Designing a nanobody against a Meloidogyne protein

An arginine on a positively charged stretch of helix is the landmark of this site, which extends to a nearby loop and a second helix. The target is the No apical meristem-associated C-terminal domain-containing protein of Meloidogyne, possibly just one domain of it. All structures and binding effects here are computed, not measured.

Target sequence: MEKALDHKLRNLKKRQQRLLQLKADNDSGEIKLDSKQIEALSKLDEIKLQIDSIEELQKLNVKQFKDYKKEMKAYERQRNKMDVGGS

Starting nanobody: QVQLVESGGGLVQAGGSLKVSCAASGRSVSSYSMAWFRQAPGKEREFVSGIYGGGSTYYADSVKGRFTISRDNTKNTVSLQMDSLKPEDTAVYYCAADDFPDILGIRPELYDYWGQGTQVTVSS

The two are predicted to dock like this:
């Protein structure tokens, strides 16, 4: 789950990077945008929203993992108390 | 994941023609934006020409009208026909691919897959 979200996030950030670089190169005159590049740039806002959504999901997953670790520590403490004190 | 191998470089007289080719293995070239870059001695790698996954092409101003990029999906190759060659075209020519077939950039650091390069030398 975390690996799938990380992969998608990296992919979206790479796409965003390419598009931001295209915009910068056009602004500086290094490239003249064609119609396909203009269409791709029109999706920058959507890409940002998708990145923000995934980052919020990652925050939730970290919280769930922390809660799992607390539960496992509590379980380990309870199991140790039930250990037959011969050791 | 794609492996790229360039071929077709060599020595040619000014005003002559040469074709370099890039063979891809693994995935179809139409799944990528494909580009040719070149690097002359003492210079940084510069964009020459590219082709979107959909087949549209783009050229640097310095080569427009002289160079033609093409693709053969059956052989899974991208080629660069170079006509009216000049000594300043002398460079190592690199094939590169990017995972986004709908985006074609001119910066080499945005391309994840590279061939080893093929030397093109244009004598005066």
């Amino acid at each position: 789950m975390e690996k799938a979200l990380d992969h998608k996030l990296r992919n979206l950030k790479k796409r965003q990077q390419r598009l931001l670089q295209l915009k910068a190169d056009n602004d500086s005159g290094e490239i003249k945008l064609d119609s396909k590049q203009i269409e791709a740039l029109s999706k920058l806002d959507e890409i940002k929203l998708q990145i923000d959504s995934i980052e919020e999901l990652q925050k939730l997953n970290v919280k769930q993992f922390k809660d799992y670790k607390k539960e496992m520590k509590a379980y380990e403490r309870q199991r140790n108390k039930m250990d037959v004190g011969g050791s | 994941q794609v492996q790229l191998v360039e071929s077709g470089g060599g020595l040619v007289q000014a005003g002559g023609s040469l074709k370099v080719s890039c063979a891809a293995s693994g995935r179809s070239v139409s799944s990528y934006s494909m580009a040719w870059f070149r690097q002359a001695p003492g210079k940084e790698r510069e964009f020459v020409s590219g082709i979107y996954g959909g087949g549209s092409t783009y050229y640097a101003d310095s080569v427009k009208g002289r160079f033609t990029i093409s693709r053969d999906n059956t052989k899974n190759t991208v080629s660069l026909q170079m006509d009216s060659l000049k000594p300043e075209d002398t460079a190592v020519y690199y094939c590169a691919a990017d995972d986004f077939p709908d985006i074609l950039g001119i910066r080499p650091e945005l391309y994840d897959y590279w061939g080893q390069g093929t030397q093109v030398t244009v004598s005066s």

Numbering runs sequentially along each chain, without antibody conventions. The nanobody's CDR3 loop meets the target's Arg18 through Asp98, Phe100, Ile103, Leu110 and Asp112, while its CDR2 loop faces the target's Ile31 to Gln37. Each round changes the binder, starting from the best version so far, called the working design.

Does changing leucine 104 to isoleucine, arginine 107 to histidine and glutamate 109 to glutamine improve predicted binding? Yes, and all three enter the working design. Arg107 forms salt bridges with the target's Asp25 and Glu30; the shorter histidine instead nestles against its Gln21 and Asp25, hydrogen-bonding to both. Position 104 keeps its backbone hydrogen bond to the target's Gln37, and 109 makes no steady contact either way. The histidine may suit this polar patch, but its contribution is not isolated.

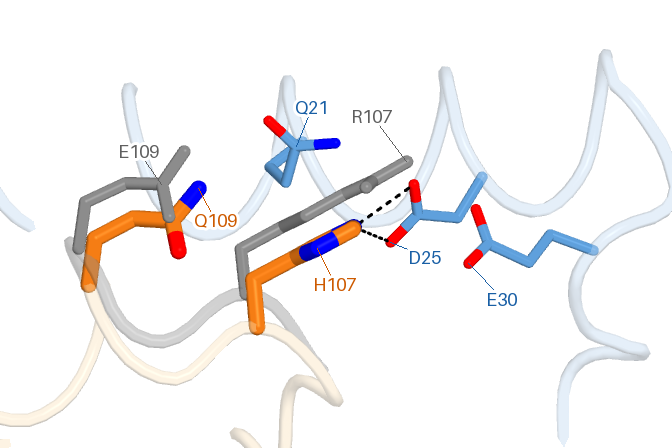
Arginine 107 to histidine and glutamate 109 to glutamine, with old side chains gray, new ones orange and the target's Gln21, Asp25 and Glu30 blue. Each close-up shows one of several predicted models, with close polar atoms joined by dashes; the text counts only contacts that most of the models share.

Good or bad for predicted binding: phenylalanine 100 to tryptophan with aspartate 102 to glutamate? Very bad, so neither is kept. Phe100 lies against the target's Asn11, Lys14, Arg15 and Arg18, and Asp102 pairs with Arg15. Both replacements preserve the chemistry but add size, perhaps too much. The variant has no reliable placement to confirm this.

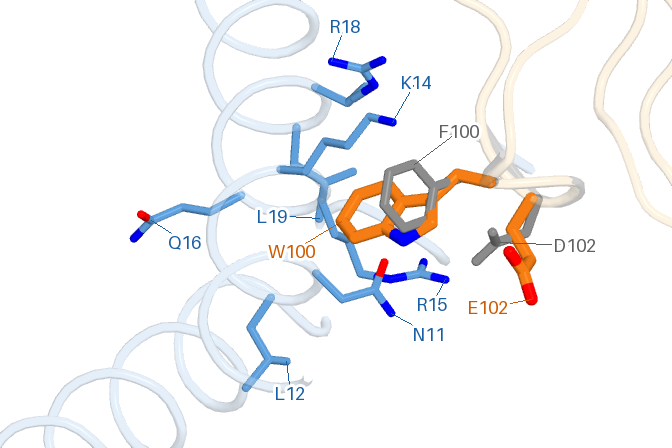
Phenylalanine 100 to tryptophan and aspartate 102 to glutamate, overlaid on the earlier pose near the target's Lys14, Arg15 and Arg18.

Should I expect aspartate 98 to leucine and aspartate 99 to methionine to boost binding? No, expect a steep decline, and the pair is dropped. The aspartates form salt bridges with the target's Arg18 and Lys14, respectively. Hydrophobic side chains cannot balance those positive charges, which may be why no convincing complex emerges.

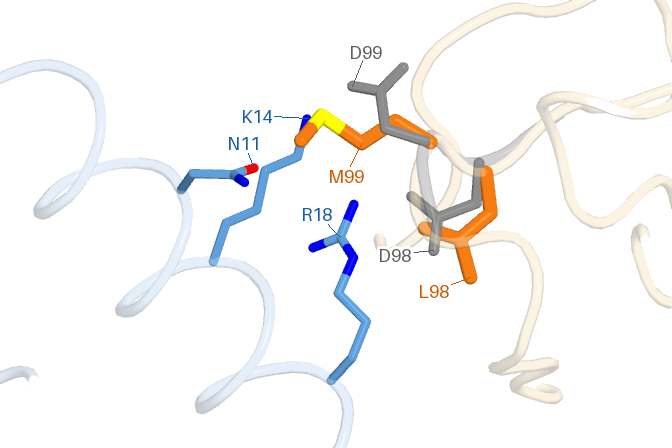
Aspartate 98 to leucine and aspartate 99 to methionine, overlaid on the earlier pose near the target's Lys14 and Arg18.

Does serine 56 to lysine improve modelled binding? No, it makes it far worse, and serine stays. This CDR2 residue only grazes the target's Lys36. The variant's position is uncertain, but a long, positive side chain beside another lysine plausibly brings repulsion or crowding.

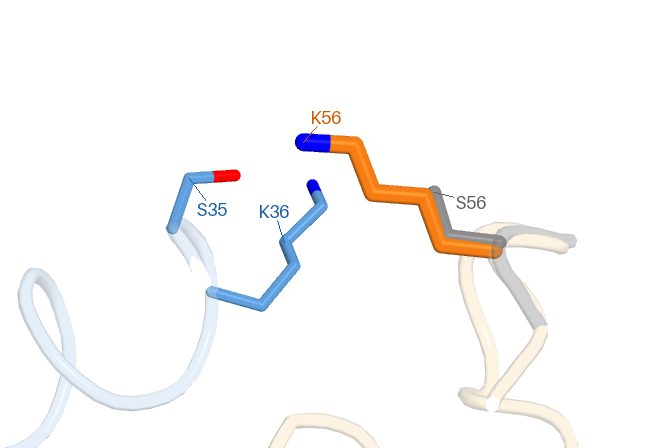
Serine 56 to lysine, overlaid on the earlier pose near the target's Ser35 and Lys36.

Good or bad for computed binding: tyrosine 52 to phenylalanine, phenylalanine 100 to serine and leucine 110 to tyrosine? Very bad, and all are discarded. Tyr52 hydrogen-bonds to the target's Asp34 and leans on its Lys36; phenylalanine lacks the hydroxyl for that bond. Serine gives up the broad ring at 100, and tyrosine adds bulk where Leu110 meets the target's Gln21. Without a dependable structure, any could be responsible.

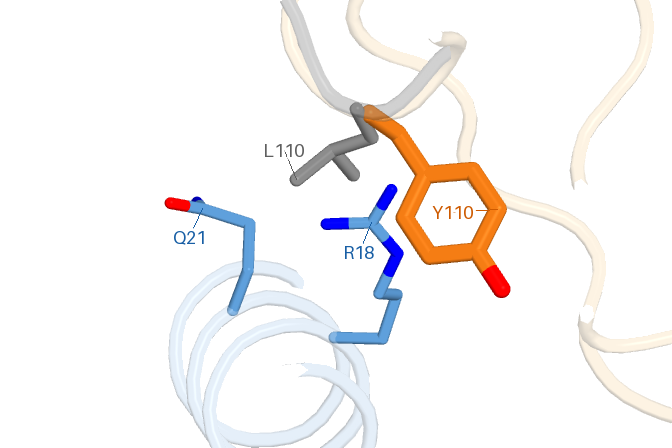
Leucine 110 to tyrosine, overlaid on the earlier pose near the target's Arg18 and Gln21.

Should I expect a boost from phenylalanine 100 to serine and leucine 110 to tryptophan? No, expect a large drop, so the working design stands. Again the binder finds no settled position, even with Tyr52 intact. Losing the ring at 100 may be costly, or tryptophan may disturb the backbone hydrogen bond from 110 to the target's Arg18.

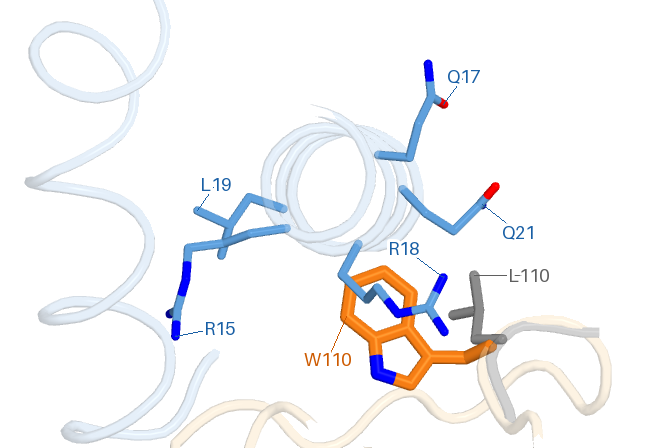
Leucine 110 to tryptophan, overlaid on the earlier pose near the target's Gln17, Arg18 and Gln21.

Does combining tyrosine 52 to phenylalanine, serine 56 to threonine and aspartate 102 to glutamate improve predicted binding? No, it falls sharply, and none is retained. These modest changes remove the hydroxyl facing the target's Asp34, add a methyl near its Lys36 and lengthen the acid paired with its Arg15. The modelled complex is too uncertain to show which matters.

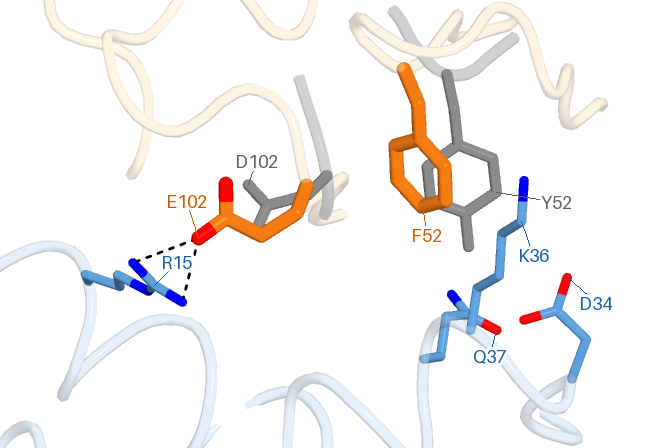
Tyrosine 52 to phenylalanine and aspartate 102 to glutamate, with the target's Arg15, Asp34, Lys36 and Gln37.

Good or bad for modelled binding: isoleucine 103 to tryptophan? Very bad, so isoleucine remains. It sits against the target's Arg18 and Leu19, a natural place for a compact hydrophobic group. The variant cannot be placed reliably, perhaps because the double ring is too large.

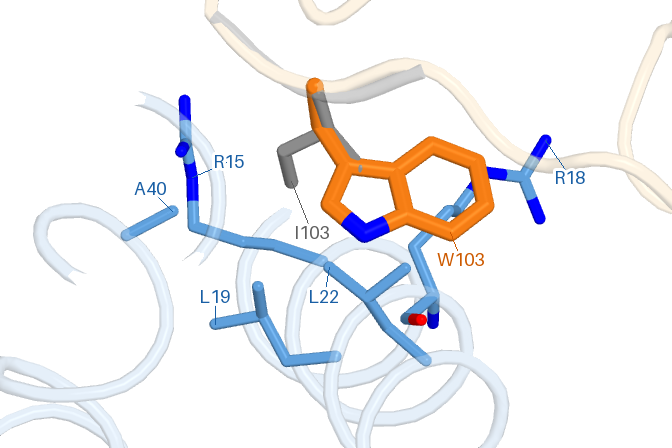
Isoleucine 103 to tryptophan, overlaid on the earlier pose near the target's Arg18, Leu19 and Leu22.

Should I expect tyrosine 52 to histidine, aspartate 99 to glutamate and aspartate 102 to threonine to boost binding? No, expect a severe decline, and the set is dropped. Threonine cannot form the salt bridge to the target's Arg15, histidine may fall short of its Asp34, and glutamate shifts the charge facing its Lys14. These remain guesses, since no clear binding arrangement appears.

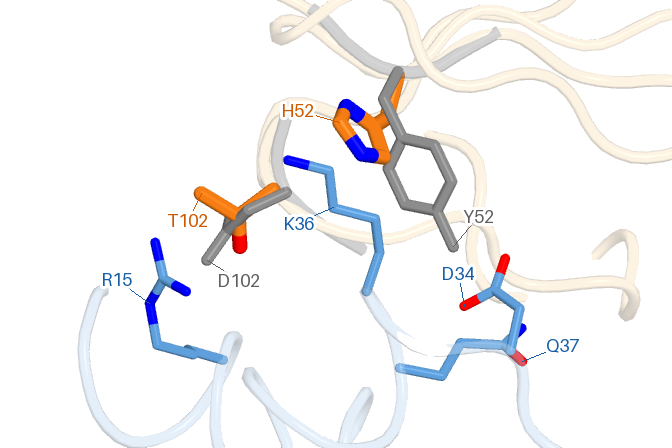
Tyrosine 52 to histidine and aspartate 102 to threonine, overlaid on the earlier pose near the target's Arg15, Asp34 and Lys36.

Does changing tyrosine 58 to glycine, aspartate 102 to proline and leucine 110 to methionine improve computed binding? No, it is much worse, and none carries forward. Glycine removes a ring resting on the target's Asp34, proline removes the charge facing its Arg15 and constrains the loop, and methionine is more flexible beside its Gln21. No trustworthy structure separates these effects.

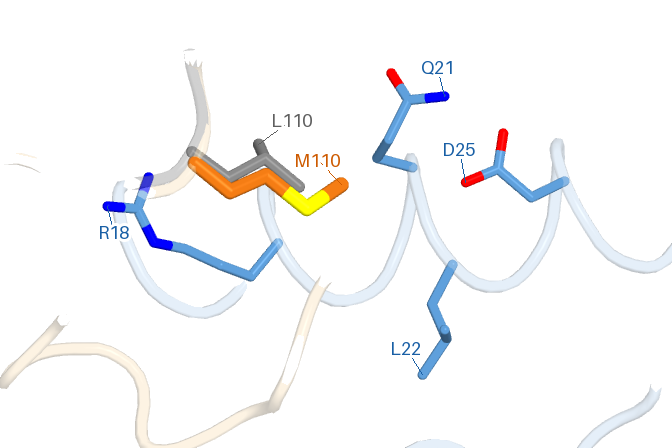
Leucine 110 to methionine, overlaid on the earlier pose near the target's Arg18 and Gln21.

Good or bad for predicted binding: glycine 105 to valine? Good, and valine joins the working design. Glycine makes no steady contact, whereas valine touches the target's Arg18 and Leu22, and the binder's Leu110 now also reaches the target's Gln17. The small side chain seems to fill unused space along the helix.

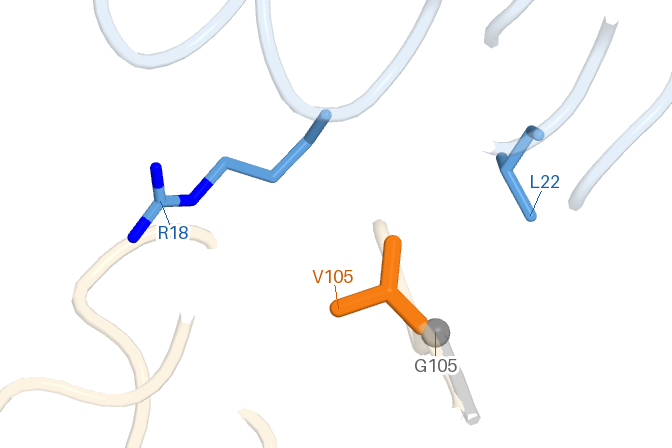
Glycine 105 to valine, with the target's Arg18 and Leu22.

Should I expect a boost from tyrosine 52 to methionine and aspartate 102 to phenylalanine? No, expect a large decline, so both are rejected. Hydrophobic groups replace the polar partners of the target's Asp34 and Arg15. Leaving those charges unpaired could explain why the binder no longer docks convincingly.

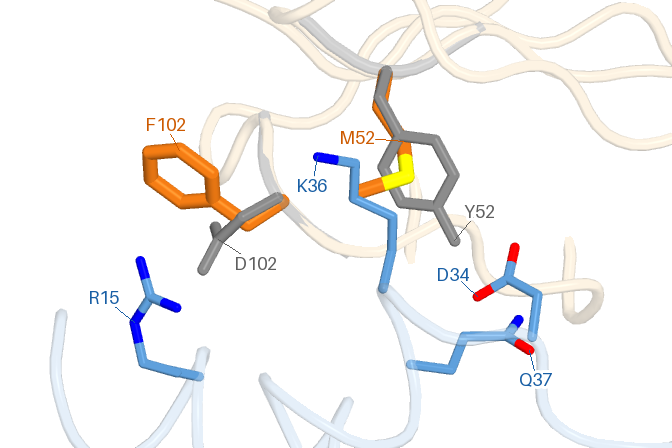
Tyrosine 52 to methionine and aspartate 102 to phenylalanine, overlaid on the earlier pose near the target's Arg15, Asp34 and Lys36.

Does changing tyrosine 52 to leucine, isoleucine 103 to tyrosine and histidine 107 to tyrosine improve modelled binding? No, it is far worse, and the working design is unchanged. Leucine cannot hydrogen-bond to the target's Asp34, and the tyrosines add bulk by its Leu19 and its Gln21 and Asp25. The variant's placement is too doubtful to single out a cause.

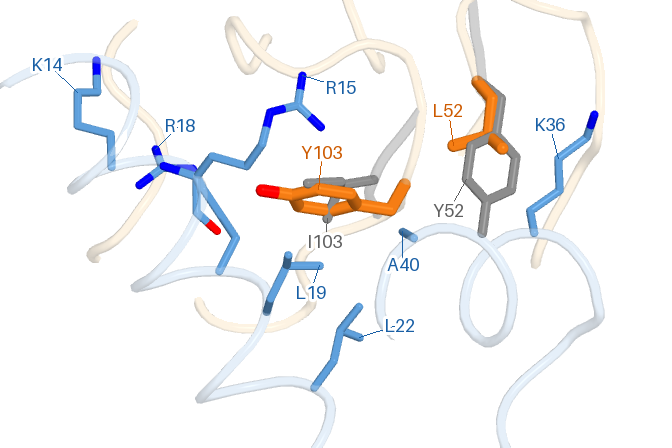
Isoleucine 103 to tyrosine and tyrosine 52 to leucine, overlaid on the earlier pose near the target's Arg18, Leu19 and Lys36.

Good or bad for computed binding: glycine 54 to aspartate with valine 105 to asparagine? Good, and both enter the working design. Where glycine has no steady contact, Asp54 forms a salt bridge with the target's Lys36. Asn105 keeps touching the target's Leu22 and trades Arg18 for Gln21. The binder's Tyr58 also gains a hydrogen bond to the target's Lys32 backbone and contact with its Asp34 and Gln37. The new charge pair is an appealing explanation, but neither change is tested alone.

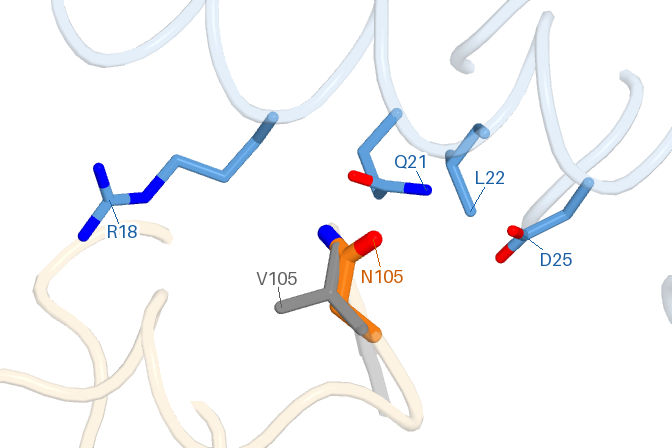
Valine 105 to asparagine, with the target's Arg18, Gln21 and Leu22.

Should I expect tyrosine 52 to tryptophan, aspartate 54 to glycine and asparagine 105 to threonine to boost binding? No, expect a steep fall, and none is kept. Trp52 rests on the target's Gln37 without bonding to Asp34, the salt bridge to its Lys36 disappears, and Thr105 only brushes its Gln21. The binder's Ser56 and Tyr58 lose contacts too, suggesting a loosened CDR2.

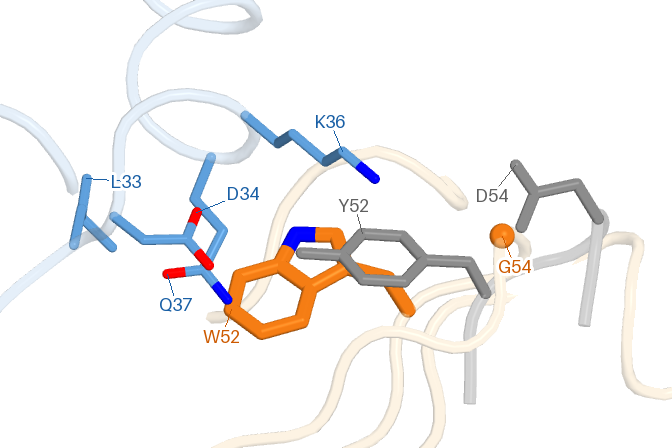
Tyrosine 52 to tryptophan and aspartate 54 to glycine, with the target's Asp34, Lys36 and Gln37.

Does tyrosine 52 to glutamine improve predicted binding? No, it makes it worse, so tyrosine stays. Glutamine hydrogen-bonds to the target's Lys36 but gives up Asp34. The binder's Tyr58 takes over that partner while losing its bond to the target's Lys32 backbone. New hydrogen bonds apparently cannot replace the tyrosine's combination of ring and hydroxyl.

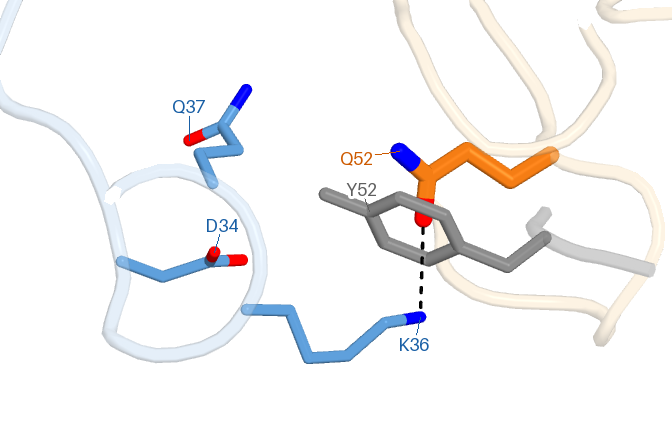
Tyrosine 52 to glutamine, with the target's Asp34, Lys36 and Gln37.

Good or bad for modelled binding: tyrosine 52 to phenylalanine, tyrosine 58 to arginine and isoleucine 103 to tyrosine? Very bad, and all are discarded. Yet Arg58 gains a salt bridge to the target's Asp34, and Tyr103 hydrogen-bonds to its Arg15 backbone and reaches its Leu22 and Ala40. Phe52 does lose the hydrogen bond to Asp34, but the contacts do not explain so large a drop.

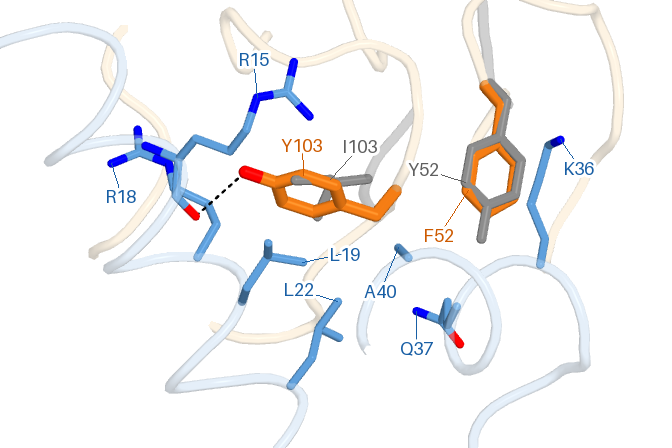
Isoleucine 103 to tyrosine and tyrosine 52 to phenylalanine, with the target's Arg15, Leu19, Leu22, Lys36 and Ala40.

Should I expect phenylalanine 100 to glycine to boost binding? No, expect a decline, and phenylalanine remains. Glycine keeps none of the contacts with the target's Asn11, Lys14, Arg15 and Arg18. The ring probably helps by covering the hydrocarbon stems of those long, charged side chains.

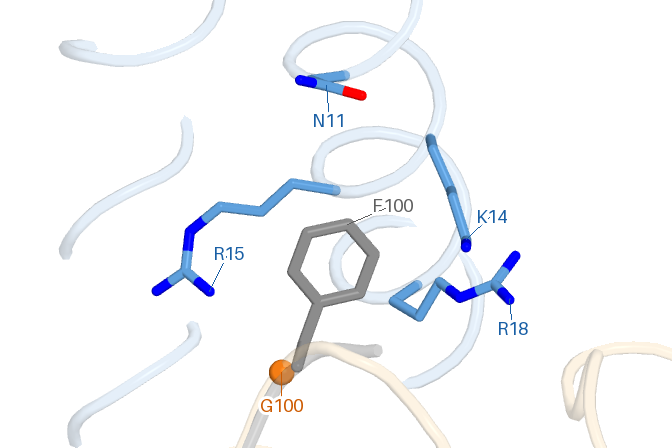
Phenylalanine 100 to glycine, with the target's Asn11, Lys14, Arg15 and Arg18.

Does changing tyrosine 58 to tryptophan, isoleucine 106 to glutamine and aspartate 112 to asparagine improve computed binding? No, it is worse, and the set is dropped. Trp58 loses the hydrogen bond to the target's Lys32 backbone, while Gln106 still touches its Ile31. Neutral Asn112 forfeits salt bridges to the target's Lys14 and Arg18, and the binder's Asp99 loses its own to Lys14. The missing charge pairs are likely contributors.

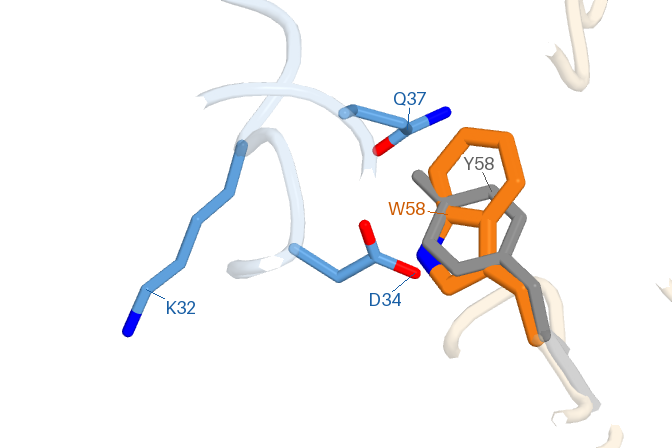
Tyrosine 58 to tryptophan, with the target's Lys32, Asp34 and Gln37.

The best design overall comes from round 14 and carries Asp54, Ile104, Asn105, His107 and Gln109. Its predicted binding is far better than the starting design's, with a confidently modelled interface.

Final nanobody: QVQLVESGGGLVQAGGSLKVSCAASGRSVSSYSMAWFRQAPGKEREFVSGIYGDGSTYYADSVKGRFTISRDNTKNTVSLQMDSLKPEDTAVYYCAADDFPDIINIHPQLYDYWGQGTQVTVSS

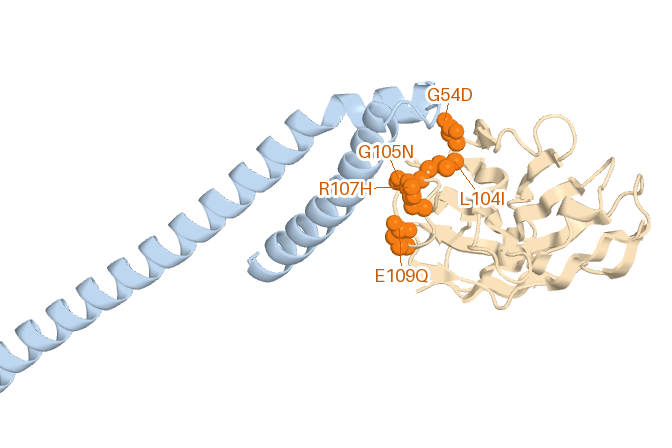
The final complex, with the target pale blue, the binder pale orange and side chains that differ from the start as orange spheres.

Against the target's Lys14, Arg15 and Arg18, the predictions favor aspartates at binder positions 98, 99, 102 and 112, although these are only ever changed in combinations. Single changes support Phe100 and a compact hydrophobic residue at 103. Further along the helix, a modest side chain at 105, valine or asparagine, reaches the target's Leu22, while His107 and Leu110 meet its Gln21.

In CDR2, the predictions favor tyrosines at 52 and 58 to hydrogen-bond with the target's Asp34 and Lys32 backbone, and an acid at 54 and a small residue at 56 beside its Lys36. They argue against lysine at 56, tryptophan at 103, stripping the ring from 100, replacing Tyr52 and neutralizing the acids that face the positive helix.